# Shaping a minibinder against DNA helicase IV

The binder covers a patch of bacterial DNA helicase IV where polar, histidine-bearing loops lie beside a helix with exposed hydrophobic side chains. It is a 79-residue minibinder with three helices.

Target sequence: MKTLVKVLACDLDTTYRFNSRIGEVANRFIQQNPGQLKKPLNSLTNGDKKAVTLLDESHLDALLDKLSGYAKPEERILILARYHHMRPASLEKAATRWPKLQIDFMTIHASKGQQADYVIIVGLQEGSDGFPAAARESIMEEALLPPVEDFPDAEERRLMYVALTRARHRVWALFNKENPSPFVEILKNLDVPVARKP

Starting binder sequence: MKETLKELVAIFAELAERAKDKPELQRLVDRAEAYGHDALHYKKNKKNANFSKAQRKFMLEQAKTKMAGFLQELEEKLS

Co-folded model of the target and the binder:
């Protein structure tokens, strides 16, 4: 699993500007050692533990309310989901409710090469529409073409890495507290805080 | 009639390879891929509790149509 991480690590010449905490969390997430950190998180490097935050999905609208007073007019908010149909319904009236925010939605696949000031990941749940997907979903295998990876959920872990690394400043990972994604425990083991409110 | 998802993915794989060194086309490649993943999800999850059978079929065909549209645009730009 080093190909994606190696490519992004070669971004030391910084086509992206990461908050250092986001980069550390994303790198440790992709390395599959969530309970046994090889290196402790460097608090001096990241400065702000809230740069990656777990939040219950019921707080999405309150988070956007907070960002209306927090984000600069030119700053982009990118909402990411595993599938297009998971676009939050409240976004239908976003121009009216949050007129000062620049809010975009796309799937994580479509977000490759994109960057935003703030990222909100939605749909961290188990189940049929869960992230990670419950069953292997490889379009290449559907066409009987060779897959890029040969072990379980490798693609889903890469998608989480992509989602985390789209943000310059902060990431909120919104989960379903009644049926949380297994990725939630991995993030908790990387010292990602769980907020009670935005 | 429209192409099967298998046929659309084969077209996607060819066009993505032809576009791999063209940064201006990567948005189209990523959009086509994203709707391909949606379509696969709907095709494989026939007992999804979040959708009726009719909704799932509609979403499958809608995702295939979106994928095909991006692939057509991609092919035109590669011509």

All structures and binding changes here come from computational prediction, not from laboratory measurement. Each mutant is made from, and compared with, the baseline, meaning the best design so far. Substitutions are always in the binder.

## Helix 2 and the adjoining loop

Problem: What does D30N, on helix 2, do to predicted binding?

Solution: It becomes far stronger, and this mutant is the new baseline. Asp30 rested against target Lys112, whereas Asn30 hydrogen-bonds to that residue's backbone and contacts target Ala110. An amide can donate a hydrogen bond where a carboxylate cannot, which probably explains the gain.

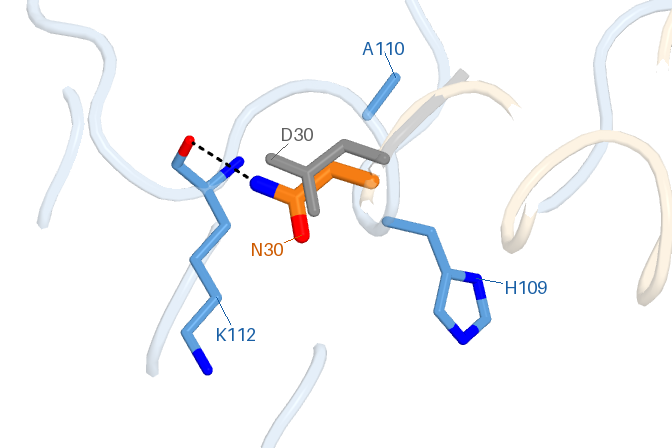
D30N, with the old side chain in gray, the new in orange, and target His109, Ala110 and Lys112 in blue. Here and below, any dashes link polar atoms that lie close in one sampled model; the text follows the consensus of the predictions, so the two can differ.

Problem: How does Y42L on helix 2 fare alongside N45L in the following loop?

Solution: The mutant underperforms badly in silico and is dropped. Tyr42 lay against target His85 and hydrogen-bonded to it, but Leu42 hardly reaches it. Leu45 touches target Ser128 without Asn45's bond to its backbone. Either lost hydrogen bond could matter.

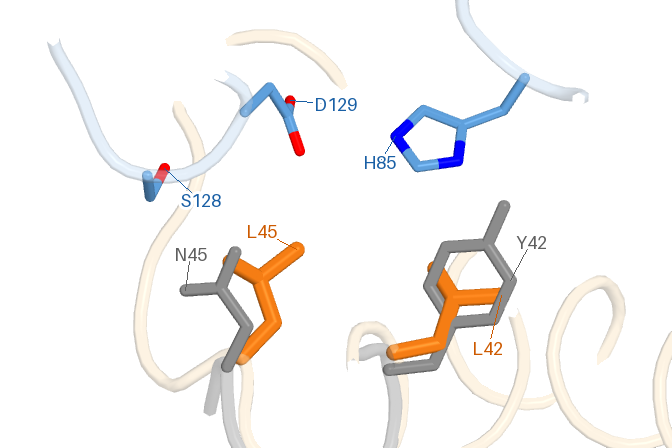
Y42L and N45L beside target His85, Ser128 and Asp129.

Problem: What follows from Y35T and L40K, both on helix 2?

Solution: Predicted binding is far weaker, so the baseline stays. Tyr35 hydrogen-bonded to target His84, and Leu40 nestled against target Glu137, Ser138, Ile139 and Glu142. The mutant cannot be placed reliably, leaving its contacts unknown.

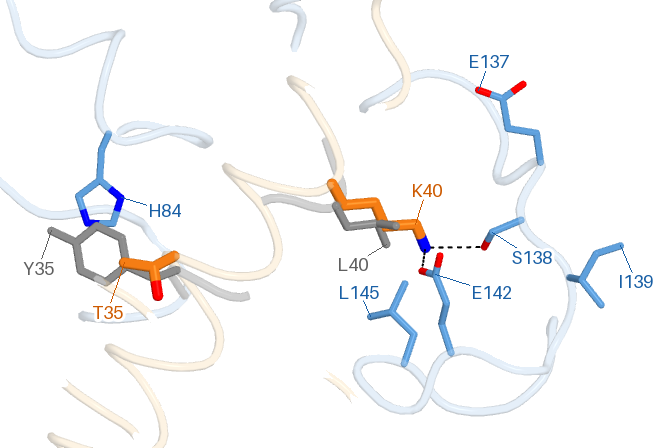
Y35T and L40K with target His84, Glu137, Ser138, Ile139 and Glu142.

## Helix 1 and the central interface

Problem: Suppose L5K on helix 1 accompanies N48M in the loop. What happens?

Solution: The pair underperforms by a wide margin in silico and is discarded. Leu5 had no steady partner, while Lys5 forms a salt bridge with target Glu155. However, Met48 lacks Asn48's hydrogen bond to target Asp129, and the binder shifts, losing helix 1 contacts with target Ile139, Met140 and Ala143. The bridge apparently cannot compensate.

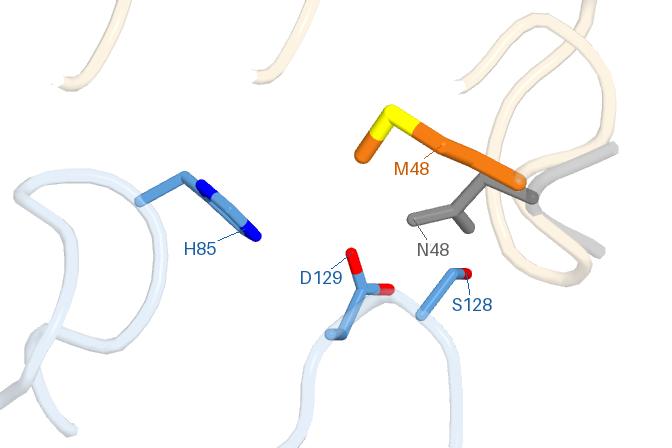
N48M near target His85, Ser128 and Asp129, with the old binder laid onto the new pose.

Problem: What if L5K is paired with K43H on helix 2?

Solution: Predicted binding is much weaker, and neither is kept. Lys43 formed a salt bridge with target Glu142, which a mostly neutral histidine would struggle to replace. With no dependable model of the complex, neither substitution can be singled out.

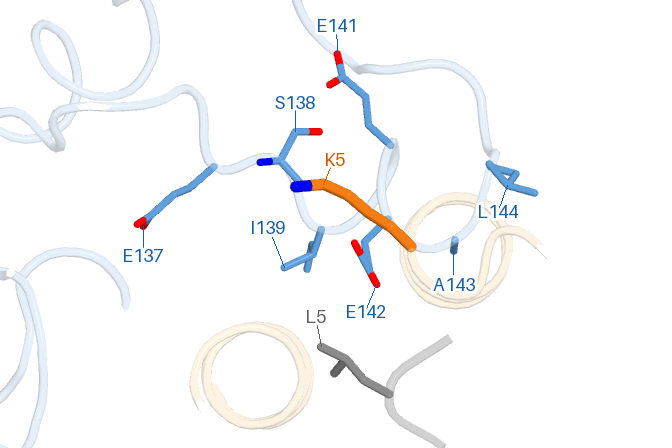
L5K laid onto the earlier pose, near target Glu137 through Leu144.

Problem: How do L40A on helix 2 and F51L in the loop compare with the baseline?

Solution: They underperform in silico and are set aside. Ala40 only grazes the target stretch that Leu40 covered, and Leu51 loses most of Phe51's contact with target His85. Helix 1 also exchanges some partners. The smaller side chains plausibly leave the interface less well filled.

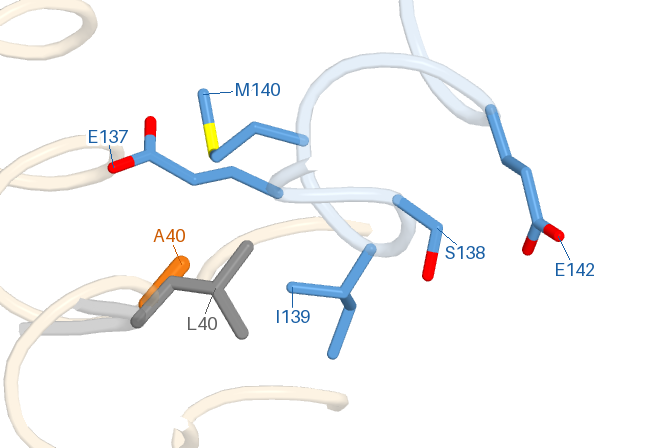
L40A beside target Glu137, Ser138, Ile139, Met140 and Glu142.

Problem: What is the effect of H41I on helix 2 with N48H in the loop?

Solution: Far weaker predicted binding leaves the baseline unchanged. His41 hydrogen-bonded to target Tyr83, Asp129, Glu137 and the Ser128 backbone, and Asn48 also bonded to Asp129. Isoleucine's side chain cannot make such bonds, a possible cause, though the mutant's placement is too uncertain to tell.

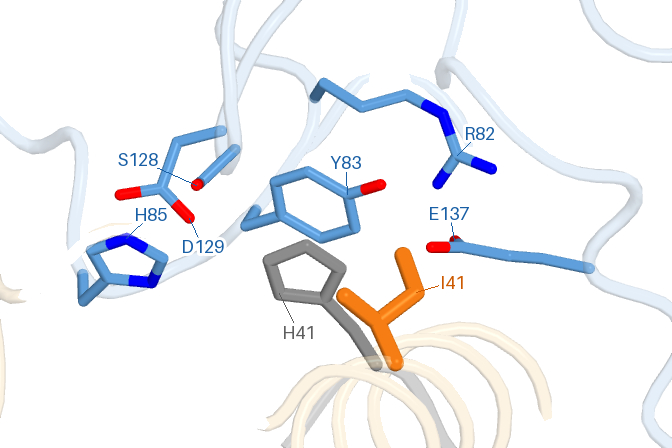
H41I laid onto the earlier pose, among target Tyr83, Ser128, Asp129 and Glu137.

Problem: Helix 2 receives R27Q and L40E. How does it fare?

Solution: The mutant outperforms the baseline in silico and replaces it. Gln27, like Arg27, only brushes target Gln114. Glu40 exchanges some of leucine's packing for hydrogen bonds to target Ser138 and the Ile139 backbone, while binder Phe12 moves from target Ile139 to Met140, Ala143 and Leu144. A carboxylate suits hydroxyl and backbone donors, so Glu40 may contribute, although this pair does not isolate it.

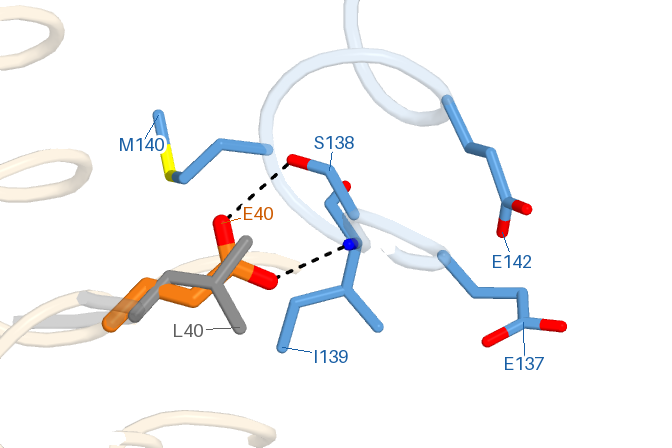
L40E beside target Glu137, Ser138, Ile139, Met140 and Glu142.

Problem: What does E40I do on its own?

Solution: Predicted binding is weaker, so Glu40 stays. Ile40 sits against target Glu137, Ile139 and Glu142, much as leucine did, but both hydrogen bonds disappear. This suggests that the site rewards a hydrogen-bond acceptor over hydrophobic bulk.

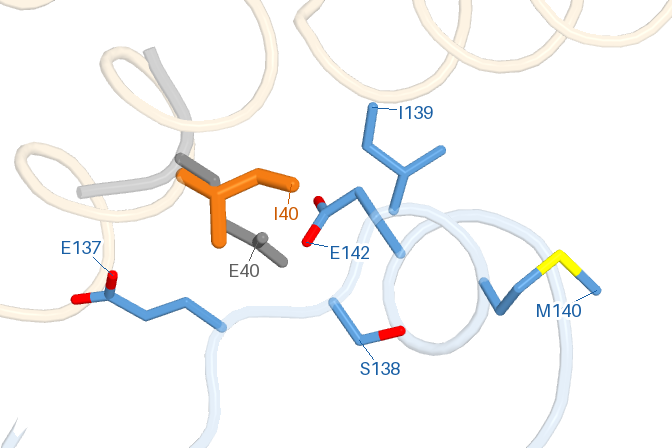
E40I beside target Glu137, Ser138, Ile139, Met140 and Glu142.

Problem: How does the design respond to K6R and A16L on helix 1?

Solution: It underperforms in silico, and both are left behind. Arg6 meets target Ile139 more fully than Lys6 did, while Leu16, like Ala16, scarcely reaches target Leu144. Binder Phe12 and Ala13 lose target Ala143, and binder Glu33 loses target Met140, perhaps outweighing the gain.

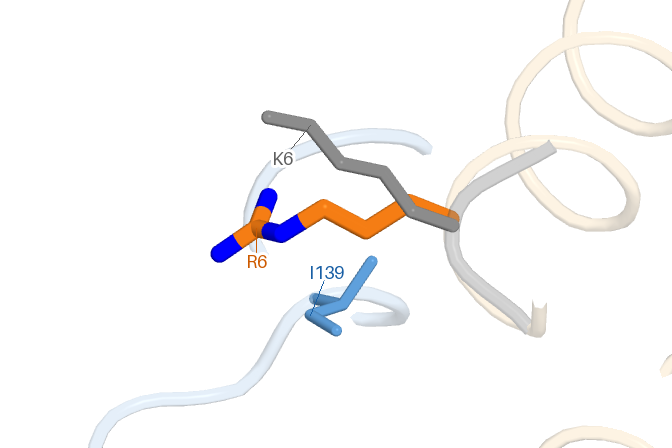
K6R beside target Ile139.

## The target's polar loops and their surroundings

Problem: What happens with H41F alone, on helix 2?

Solution: Predicted binding is far weaker, and His41 is retained. In this baseline it hydrogen-bonds to target Tyr83 and Asp129. Phenylalanine offers a ring without nitrogens, and the mutant finds no reliable binding position, so histidine's polar atoms seem to matter.

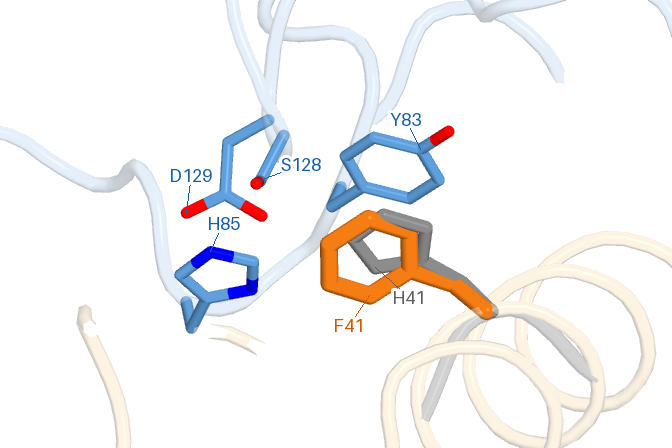
H41F laid onto the earlier pose, among target Tyr83, His85, Ser128 and Asp129.

Problem: How does R31D on helix 2 fare with N48V in the loop?

Solution: Predicted binding is stronger, and both enter the baseline. Position 31 only skims the target before and after. Val48 leaves Asn48's target partners, Ser128 and Asp129, to lean on His85. Binder Asn50 also loses its bond to Asp129, but the backbones of binder Lys47 and Ala49 now bond to Ser128 and Asp129, respectively. The loop may be better seated, though neither substitution earns sole credit.

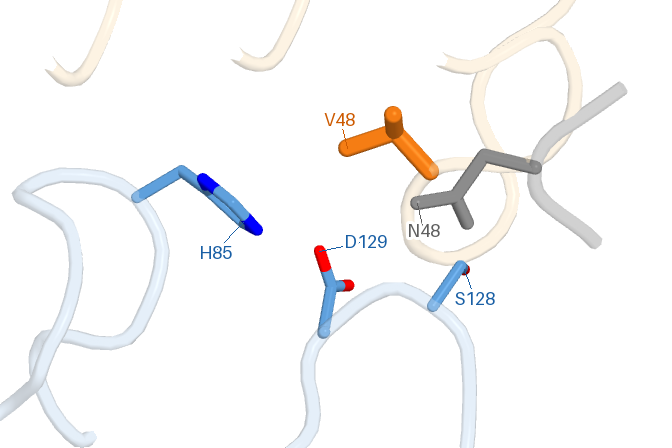
N48V beside target His85, Ser128 and Asp129.

Problem: What comes of the loop substitutions A49G and F51W?

Solution: The mutant roughly ties with the baseline in silico and is not adopted. Gly49 keeps the backbone hydrogen bond to target Asp129, which needs no side chain. Trp51 covers target His85 as Phe51 did, suggesting that either aromatic ring serves.

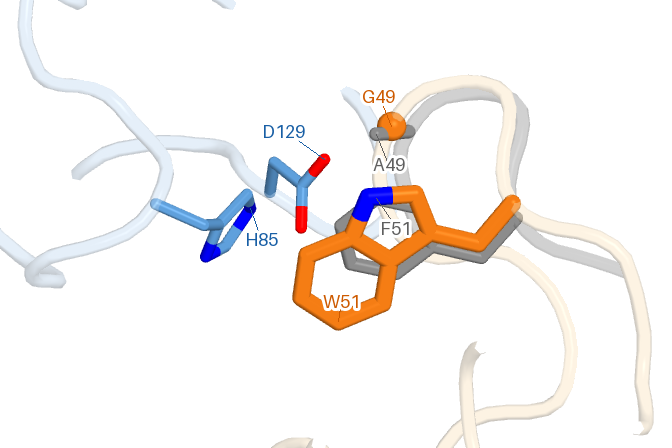
A49G and F51W beside target His85 and Asp129.

Problem: What if this baseline takes H41I on helix 2 and V48H in the loop?

Solution: The result underperforms in silico and is dropped. Ile41 still touches target Tyr83 but loses the hydrogen bonds to it and to Asp129. His48 gives up valine's contact with target His85 and only grazes Ser128. Both losses may contribute.

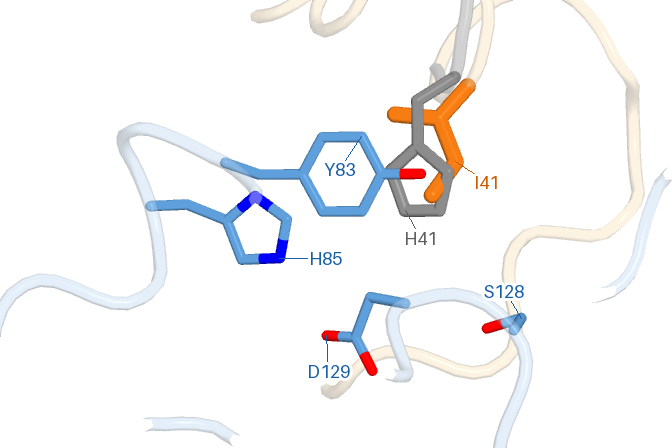
H41I among target Tyr83, His85, Ser128 and Asp129.

Problem: How do L5F on helix 1 and N30I on helix 2 perform together?

Solution: Predicted binding is much weaker, and the baseline stands. Phe5 adds target Met140 to Leu5's contact with Ile139. Ile30 still meets target Ala110 and Lys112 but lacks the backbone hydrogen bond, and binder Gln27 loses the bonds it makes in this baseline to target Ala110 and Gln114. This fits a preference for an amide at position 30, although L5F may share responsibility.

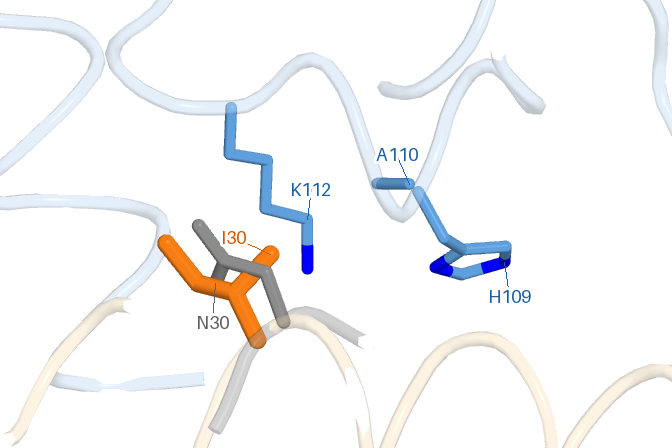
N30I beside target His109, Ala110 and Lys112.

## The whole interface

The best design carries R27Q, D30N, R31D, L40E and N48V. It far outperforms the start in silico, and its interface is predicted with confidence.

Final binder sequence: MKETLKELVAIFAELAERAKDKPELQQLVNDAEAYGHDAEHYKKNKKVANFSKAQRKFMLEQAKTKMAGFLQELEEKLS

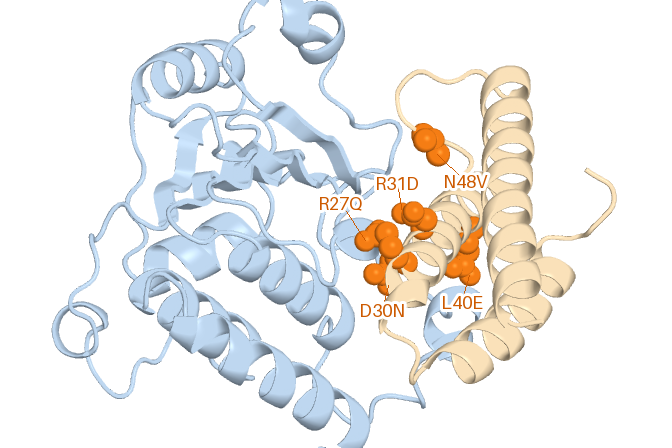
The final complex, with the target in pale blue, the binder in pale orange and the side chains that differ from the start as orange spheres.

The predictions favor a binder whose helix 2 offers well-placed polar groups: an amide at position 30 for the target's Lys112 backbone, a carboxylate at 40 for Ser138 and the Ile139 backbone, and histidine at 41 for Tyr83 and Asp129. Binder Tyr35, Asp38 and Tyr42 engage target His84 and His85, though none was varied alone.

Around this core, the favored design sets binder Val48 and an aromatic residue at 51 against target His85, while hydrophobic Leu5, Val9, Phe12 and Ala13 cover the target helix from Ile139 to Leu144. The predictions argue against hydrophobic replacements at binder positions 40 and 41. Less directly, from paired substitutions, they also disfavor isoleucine at 30, lysine at 5 and the loss of either interface tyrosine.